# Mutations in a helical minibinder against a PemK/MazF family toxin

The target was a PemK/MazF family toxin from a type II toxin-antitoxin system of the Lactobacillaceae. The site comprised several strands, the adjoining loops and parts of two helices, with both hydrophobic side chains and exposed polar groups.

Target sequence: MKIFIANVSFDEQPNTTKRRPALVVAYNNQYVTAFKITSKFGSKSRSIQSTYFPILEWKKAGLYKASYVDTHKLYQISANAVFKRPPIGELTSNDVARLKLFIQKPTNISDES

Starting binder sequence: MSERLRELFGKLEFMEALLRFARRLVEEEGRYMSEEERREAEEFYRKVARVVEEIIAEIRRLQ

Computed backbone of the complex, before any changes:
């Protein structure tokens, strides 16, 4: 799973974009499907915060600080726009395995107060 | 099996697991989310489902 820098719109301000790391999970000739990578998850509910996967080997993946994969939203971005530049990195095989386990586990969100 | 088909089957496996995850968020945890967060979780589910269908269709075109 490769990491690219991509322009993504803000959910609250769709006319505003910001360049940020994106984890590409699927693509075709037209679209890249990706998760947002972020170092923060602000004022989201505990249910949504529990969908943020911590990248363990973020430095080896090409990130400059500890970061999370936001697994509760998918972004579809023009393949041409994303693939104009090389990837900044790639998740390690260890973190890929951890991510697969993360999305397969039952959440304990109902156990949070 | 071509390298493309192998890649597509790997992506399908991941996206199908993600679809089950998205379904759990909507059906089991939605009561603990804000209304906006519930709408986002439902949209996420629909997007994942669409991507799964697109990958399956591509695999069928190559077989």
């Amino acid at each position: 799973m490769k990491i690219f820098i991509a322009n993504v719109s803000f959910d609250e301000q769709p006319n505003t974009t910001k360049r940020r790391p994106a984890l590409v999970v699927a693509y075709n000739n037209q679209y890249v499907t990706a998760f947002k990578i972020t170092s923060k998850f602000g004022s989201k509910s505990r249910s949504i915060q529990s969908t943020y996967f911590p990248i363990l080997e973020w430095k080896k993946a090409g990130l400059y600080k500890a970061s999370y994969v936001d697994t509760h939203k998918l972004y579809q971005i023009s393949a041409n726009a994303v693939f104009k530049r090389p990837p900044i990195g790639e998740l390690t095989s260890n973190d890929v395995a951890r991510l697969k386990l993360f999305i397969q586990k039952p959440t304990n969100i109902s156990d949070e107060s | 099996m071509s390298e493309r088909l192998r890649e597509l089957f790997g992506k399908l496996e991941f996206m199908e697991a993600l679809l089950r995850f998205a379904r759990r968020l909507v059906e089991e945890e939605g009561r603990y989310m804000s209304e906006e967060e519930r709408r986002e979780a439902e949209e996420f589910y629909r997007k994942v489902a669409r991507v799964v269908e697109e990958i399956i269709a591509e695999i069928r075109r190559l077989q």

The 63-residue binder had two helices. Helix 1 lay against target V25, F35, T51 and I103, while helix 2 met target S45, I48 and the T71–L74 loop. All structures and binding effects described here were computed, and none was measured. Each mutant was made from, and compared with, the best design so far, called the baseline. Mutations always refer to binder residues.

## 1. F14Y and E40W

F14Y with E40W was predicted to be strongly deleterious. Binder F14 had sat among target M1, V25, F35, L99, K100 and I103, whereas E40 only grazed target D11, H72 and K73. The mutant could not be placed reliably. A hydroxyl may be costly in the largely nonpolar pocket around F14, although the bulky tryptophan could also have been responsible.

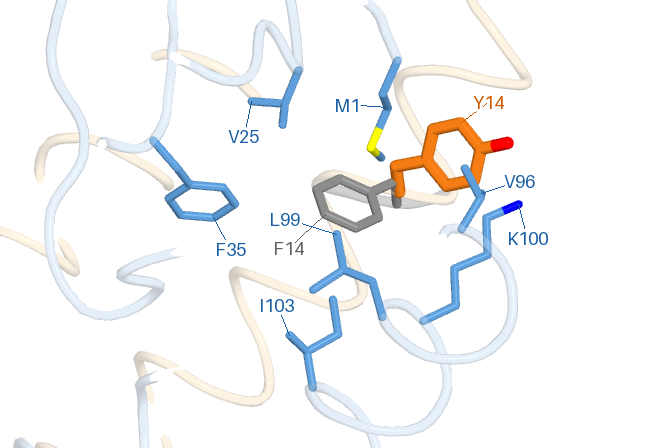
F14Y overlaid on the baseline pose near target V25, F35 and I103, with the old side chain gray, the new one orange and target residues blue. Only one of the repeated predictions is pictured each time, with dashes for its possible hydrogen bonds; some don't hold up in repeat predictions, and the text doesn't count them.

## 2. E42V and F44L

The combination of E42V and F44L was predicted to be beneficial. Binder position 42 had no persistent target contact before or after. L44 kept the phenylalanine's packing against target H72, K73 and L74 but gave up F35 and T71, and binder E40 gained a hydrogen bond to target H72. The smaller side chain may have let helix 2 settle against this loop, though neither mutation was tested alone. Both entered the baseline.

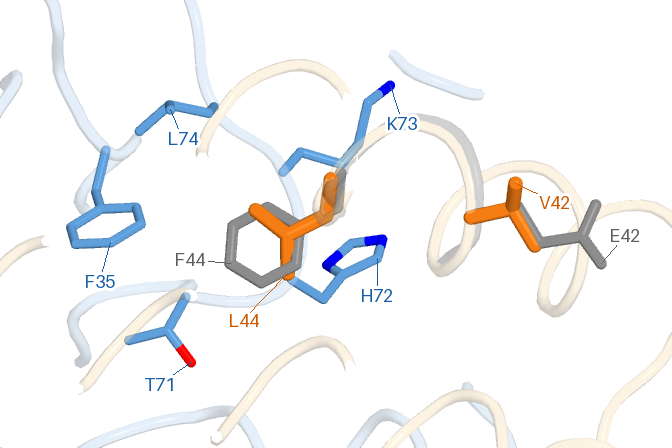
F44L and E42V, shown with target F35 and T71–L74.

## 3. E28V, E37D and V48L

Together, E28V, E37D and V48L were predicted to be highly deleterious. Binder E28 had made no lasting contact, V48 had rested on target L74, and E37 had hydrogen-bonded to the side chain and backbone of target S45 while packing against I48. No dependable pose emerged. The shorter aspartate may have fallen short of the serine, or leucine may have crowded target L74.

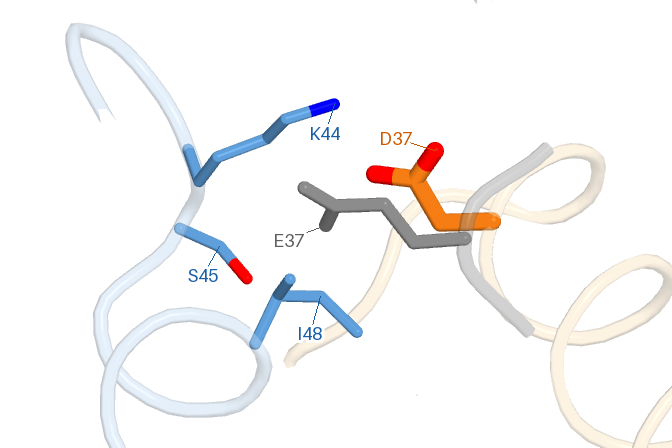
E37D superimposed on the baseline pose beside target K44, S45 and I48.

## 4. E29I and L44I

A strongly deleterious effect was predicted for E29I with L44I. Binder E29 had hydrogen-bonded to target S47, and L44 had lain along target H72–L74; the mutant's placement was uncertain. Isoleucine cannot form the glutamate's hydrogen bond, and at position 44 its branching near the backbone might fit the loop less well than leucine did.

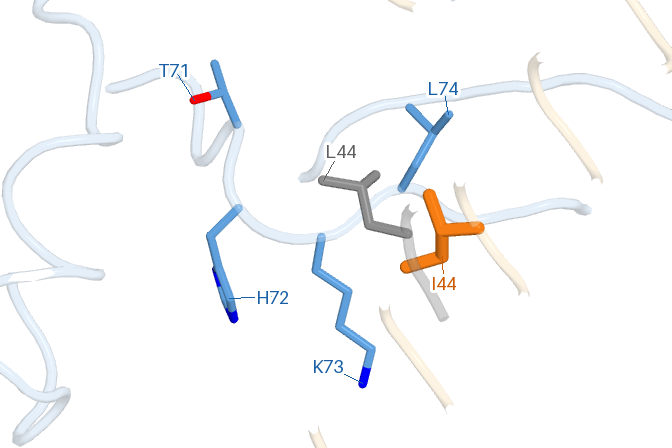
L44I next to target T71, H72, K73 and L74.

## 5. E40A and E54R

E40A plus E54R was predicted to be severely deleterious. Alanine removed the binder carboxylate that had bonded to target H72, and arginine reversed the charge at a position that only brushed target N28. Without a reliable pose, the lost bond remained a plausible but unproven cause.

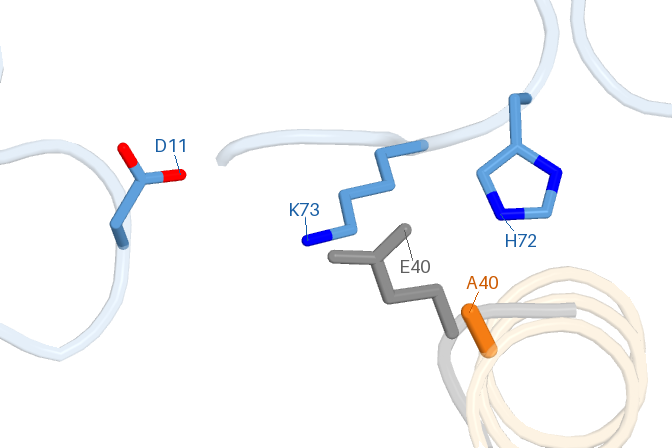
E40A with target D11, H72 and K73.

## 6. E7R and K11R

Introducing E7R and K11R was predicted to be neutral. Binder position 7 lost its hydrogen bond to target Y27. Meanwhile R11, replacing a lysine in marginal contact with target V25–Y27, packed against A26 and Y27 and bonded to the Y27 backbone. One interaction may have offset the other. The baseline was retained.

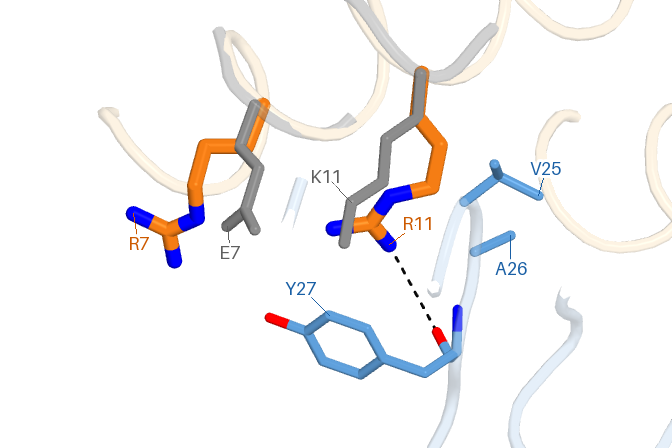
K11R and E7R alongside target V25, A26 and Y27.

## 7. E7V and E29Y

The prediction for E7V with E29Y was strongly deleterious. Binder V7 made no persistent contact in place of the bond to target Y27. Y29 packed against target T107 and bonded to its backbone, abandoning the glutamate's bond to target S47. The new contacts apparently did not make up for the polar links given up.

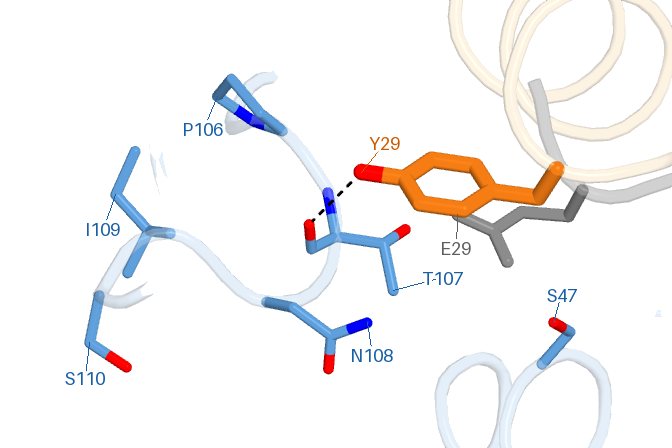
E29Y near target S47 and P106–S110.

## 8. E37M

E37M alone was predicted to be highly deleterious. Methionine preserved packing against target I48 but lost the hydrogen bonds to target S45. Elsewhere, binder E7 lost its bond to target Y27, and binder E29 and M33 lost their contacts with target S47, although binder F21 gained packing on target T107. These scattered changes suggested that the carboxylate helped position the whole binder, which a nonpolar chain of similar length could not do.

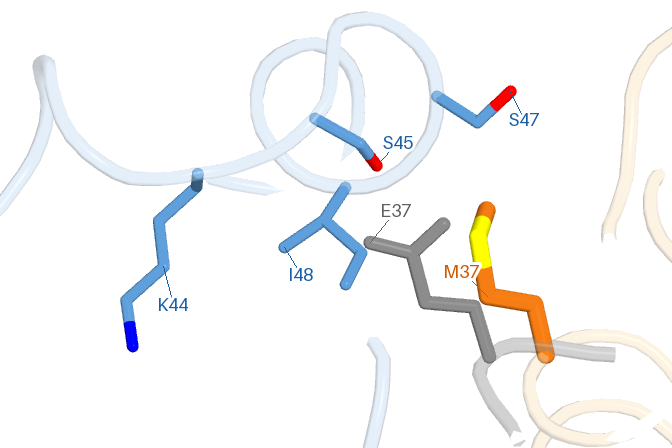
E37M beside target K44, S45, S47 and I48.

## 9. E40G

The single mutation E40G was predicted to be deleterious. The hydrogen bond to target H72 shrank to a glancing contact, and binder R24 lost its bond to the backbone of target K105. This supported a role for the glutamate, although glycine might also have loosened helix 2.

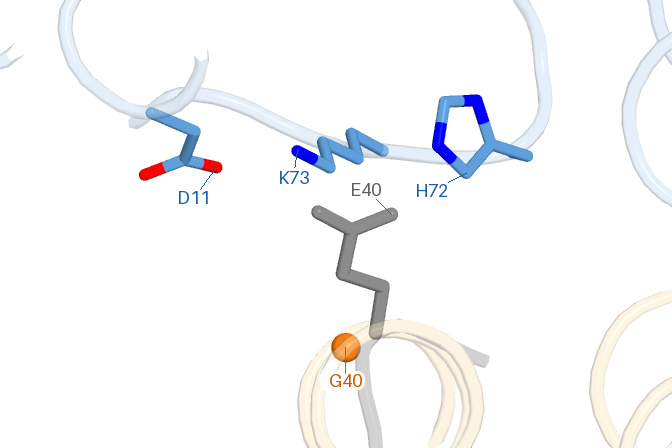
E40G near target D11, H72 and K73.

## 10. L18N

Modelling indicated that L18N was strongly deleterious. Binder L18 had packed against target F35 and I103, and with asparagine no credible pose was found. The likely reason was that a polar amide would have to shed water against these hydrophobic side chains without gaining a hydrogen-bond partner.

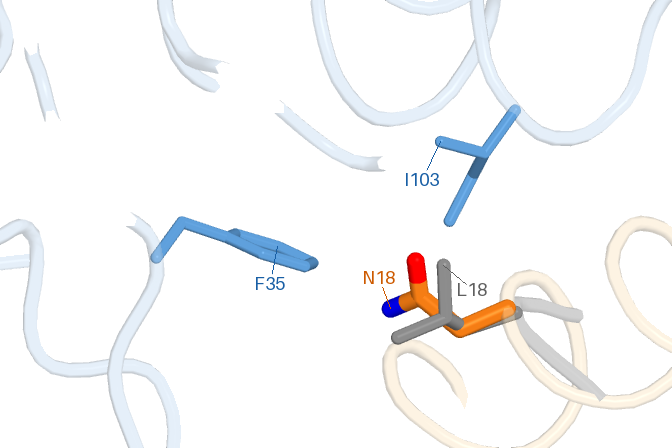
L18N laid over the baseline pose with target F35 and I103.

## 11. V48T

V48T was predicted to be beneficial. Valine had packed against target L74, which threonine touched only lightly. However, binder L18 now reached target L74, and binder E37 added packing against target S45. Threonine has nearly the shape of valine but is more polar, and may have allowed a small shift in seating; its own contacts did not explain the gain. V48T joined E42V and F44L in the baseline.

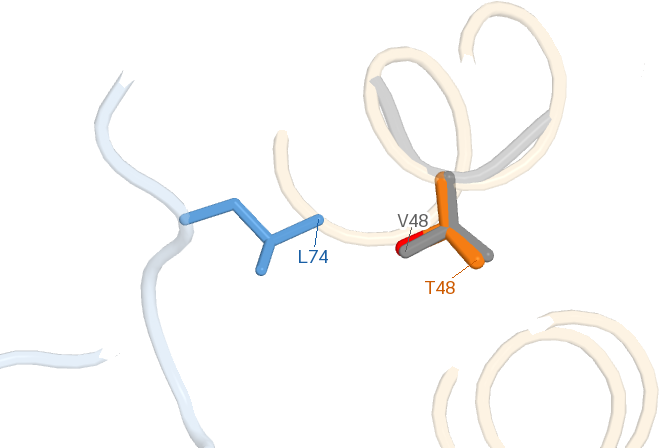
V48T adjacent to target L74.

## 12. R24N and L25I

For R24N with L25I, the predicted effect was severely deleterious. Binder R24 had hydrogen-bonded to the backbone of target I103, and L25 had leaned on target T51. The mutant had no well-defined placement. Asparagine may have been too short to replace arginine, though the altered branching at position 25 could have contributed.

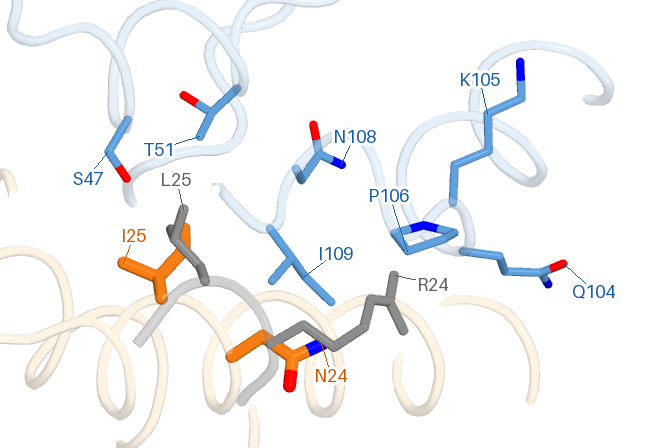
R24N and L25I with target S47, T51 and Q104–P106.

## 13. Y32E

Y32E was predicted to be neutral. Binder Y32 had only skimmed target S45 and S47, and glutamate did likewise, also brushing target R46. Tolerance of such different chemistry suggested a peripheral position. The baseline kept its tyrosine.

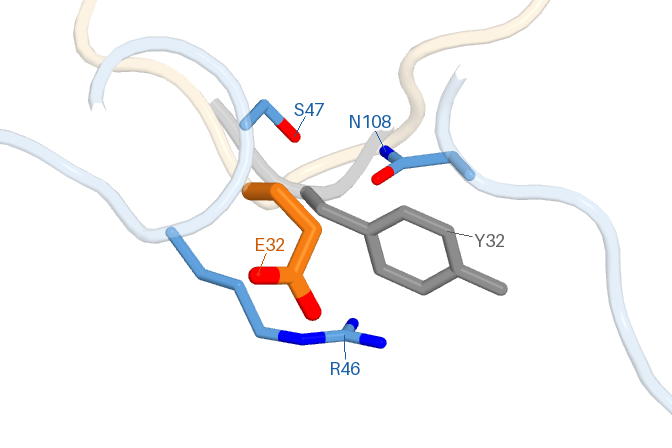
Y32E near target R46, S47 and N108.

## 14. Y32Q and T48Y

Pairing Y32Q with T48Y was predicted to be strongly deleterious. The original binder residues had made only light contacts, Y32 with target S45 and S47 and T48 with target L74, yet the mutant could not be positioned with confidence. Because position 32 had tolerated glutamate, crowding by the large ring at position 48 seemed the likelier cause.

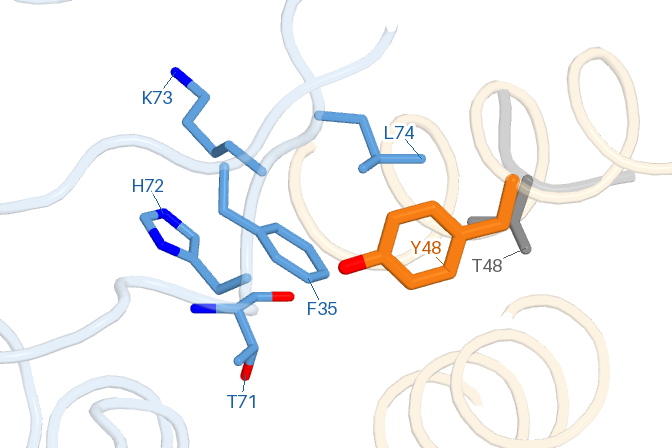
T48Y overlaid on the baseline pose near target F35 and T71–L74.

## 15. F14Y and L18A

F14Y combined with L18A was predicted to be highly deleterious. Binder F14 had filled the pocket between target V25, F35, L99 and I103, and L18 had spanned target F35, L74 and I103. No reliable complex resulted. Adding a hydroxyl while trimming the adjacent leucine probably disrupted this hydrophobic cluster, but the effects could not be separated.

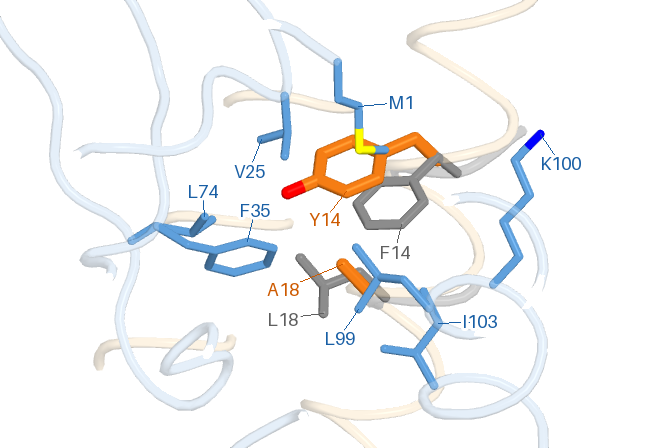
F14Y and L18A superimposed on the baseline pose among target V25, F35, L74 and I103.

## 16. F14W, A17L and L25M

The set F14W, A17L and L25M had a strongly deleterious predicted effect. Binder F14 and A17 had both packed against target I103, and L25 against target T51; the mutant's pose was unresolved. All the replacements were hydrophobic, so shape was a likelier problem than polarity, with enlargement at positions 14 and 17 perhaps overfilling the space around target I103.

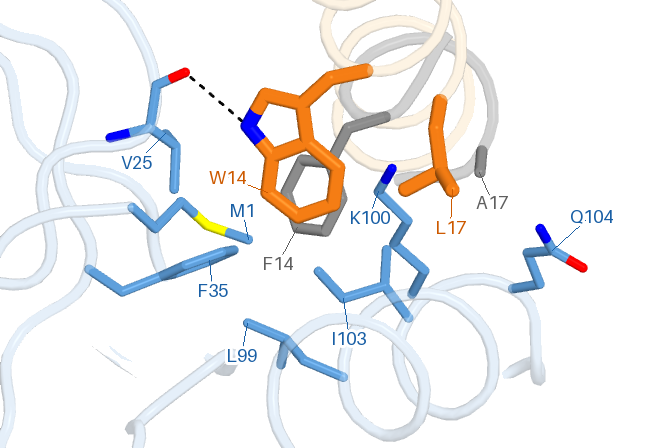
F14W and A17L with target V25, F35, L99, K100 and I103.

## 17. K11S, V52I and E54D

K11S, V52I and E54D were jointly predicted to be beneficial. Binder K11 had packed against target V25, whereas S11 hydrogen-bonded to its backbone. D54 bonded to target Y31, where glutamate had merely grazed target N28 and Q76. Position 52 stayed without a lasting contact. Short polar side chains may have suited these nearby partners at little cost in flexibility, although no mutation was isolated. All three were carried into the baseline.

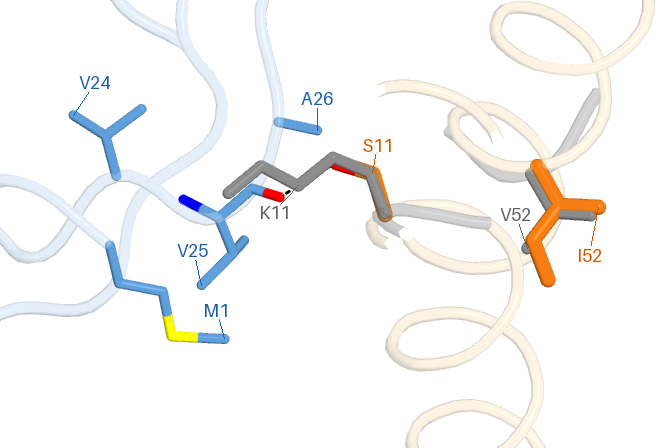
K11S and V52I, shown with target M1, V24, V25 and A26.

## 18. F14R, M15V and L44Q

A severely deleterious outcome was predicted for F14R, M15V and L44Q. Binder R14 kept target M1 and V25 and bonded to the V25 backbone, but lost F35, L99 and I103. Position 15 remained marginal. Binder Q44 kept packing on target K73, lost H72, and exchanged packing on L74 for a backbone hydrogen bond.

Binder S11 traded its hydrogen bond for packing on target A26, and T48 gained packing on target L74, while binder A17 and L18 lost target I103 and L74, respectively. The new polar bonds appeared to be poor compensation for the hydrophobic packing lost.

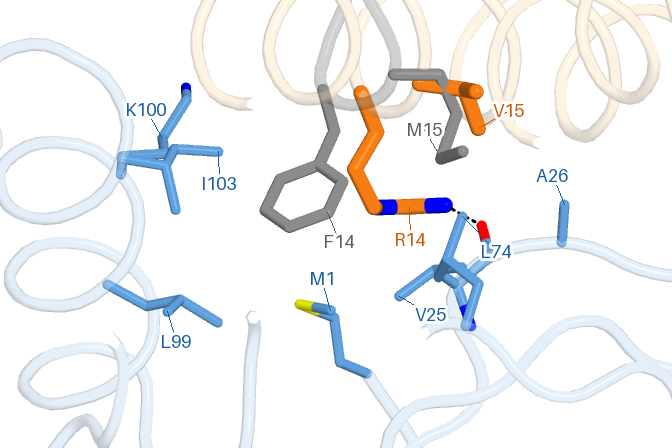
F14R and M15V near target M1, V25, L74, L99 and I103.

## 19. E58Y

On its own, E58Y was predicted to be strongly deleterious. Binder E58 had only brushed target Y27 and N28, yet the tyrosine mutant gave no trustworthy pose. Added bulk or lost charge might have mattered, but these faint contacts did not account for so large an effect.

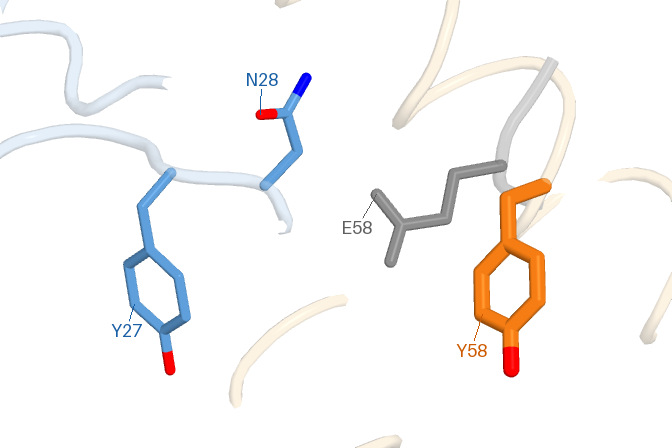
E58Y beside target Y27 and N28.

## The final design

The best design was mutant 17, carrying K11S, E42V, F44L, V48T, V52I and E54D. It was predicted to be far better than the starting binder, and its interface was modelled with confidence.

Final binder sequence: MSERLRELFGSLEFMEALLRFARRLVEEEGRYMSEEERREAVELYRKTARVIEDIIAEIRRLQ

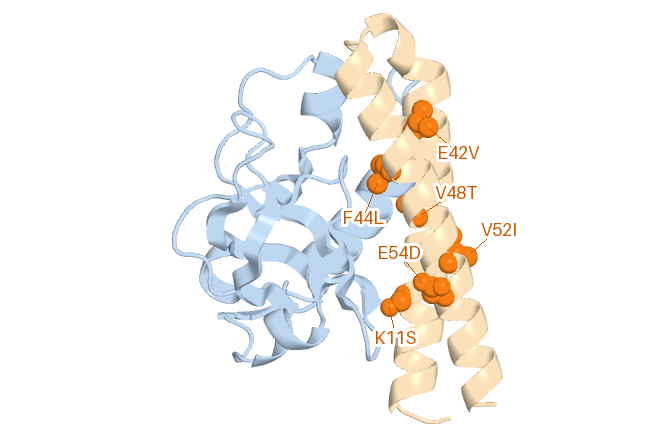
The final complex, with the target pale blue, the binder pale orange and side chains differing from the start as orange spheres.

## What the predictions favored at this site

The predictions favored a closely fitted hydrophobic center, with binder F14 and L18 against target F35 and I103, flanked by A17, F21 and L25 along target I103 and T51. Asparagine at position 18 was disfavored on its own, and every mutant that altered F14 fared poorly, though always alongside other changes. At the target H72–L74 loop, the preferred binder had leucine at position 44 and a small threonine at 48.

Around this center, the predictions favored polar side chains of suitable reach. The clearest cases were binder E37 at target S45 and binder E40 at target H72. The final model also linked binder R24 to the target I103 and K105 backbones, E29 to target S47, K47 to the target L74 backbone, S11 to the target V25 backbone, D54 to target Y31, and R4 and E7 to target Y27.

The changes to avoid, on these predictions, were polar or oversized side chains in the hydrophobic center, removal of the carboxylates at binder positions 37 and 40, tyrosine at 58, and probably bulk at 48. Light contact was no guarantee that a position could be changed freely.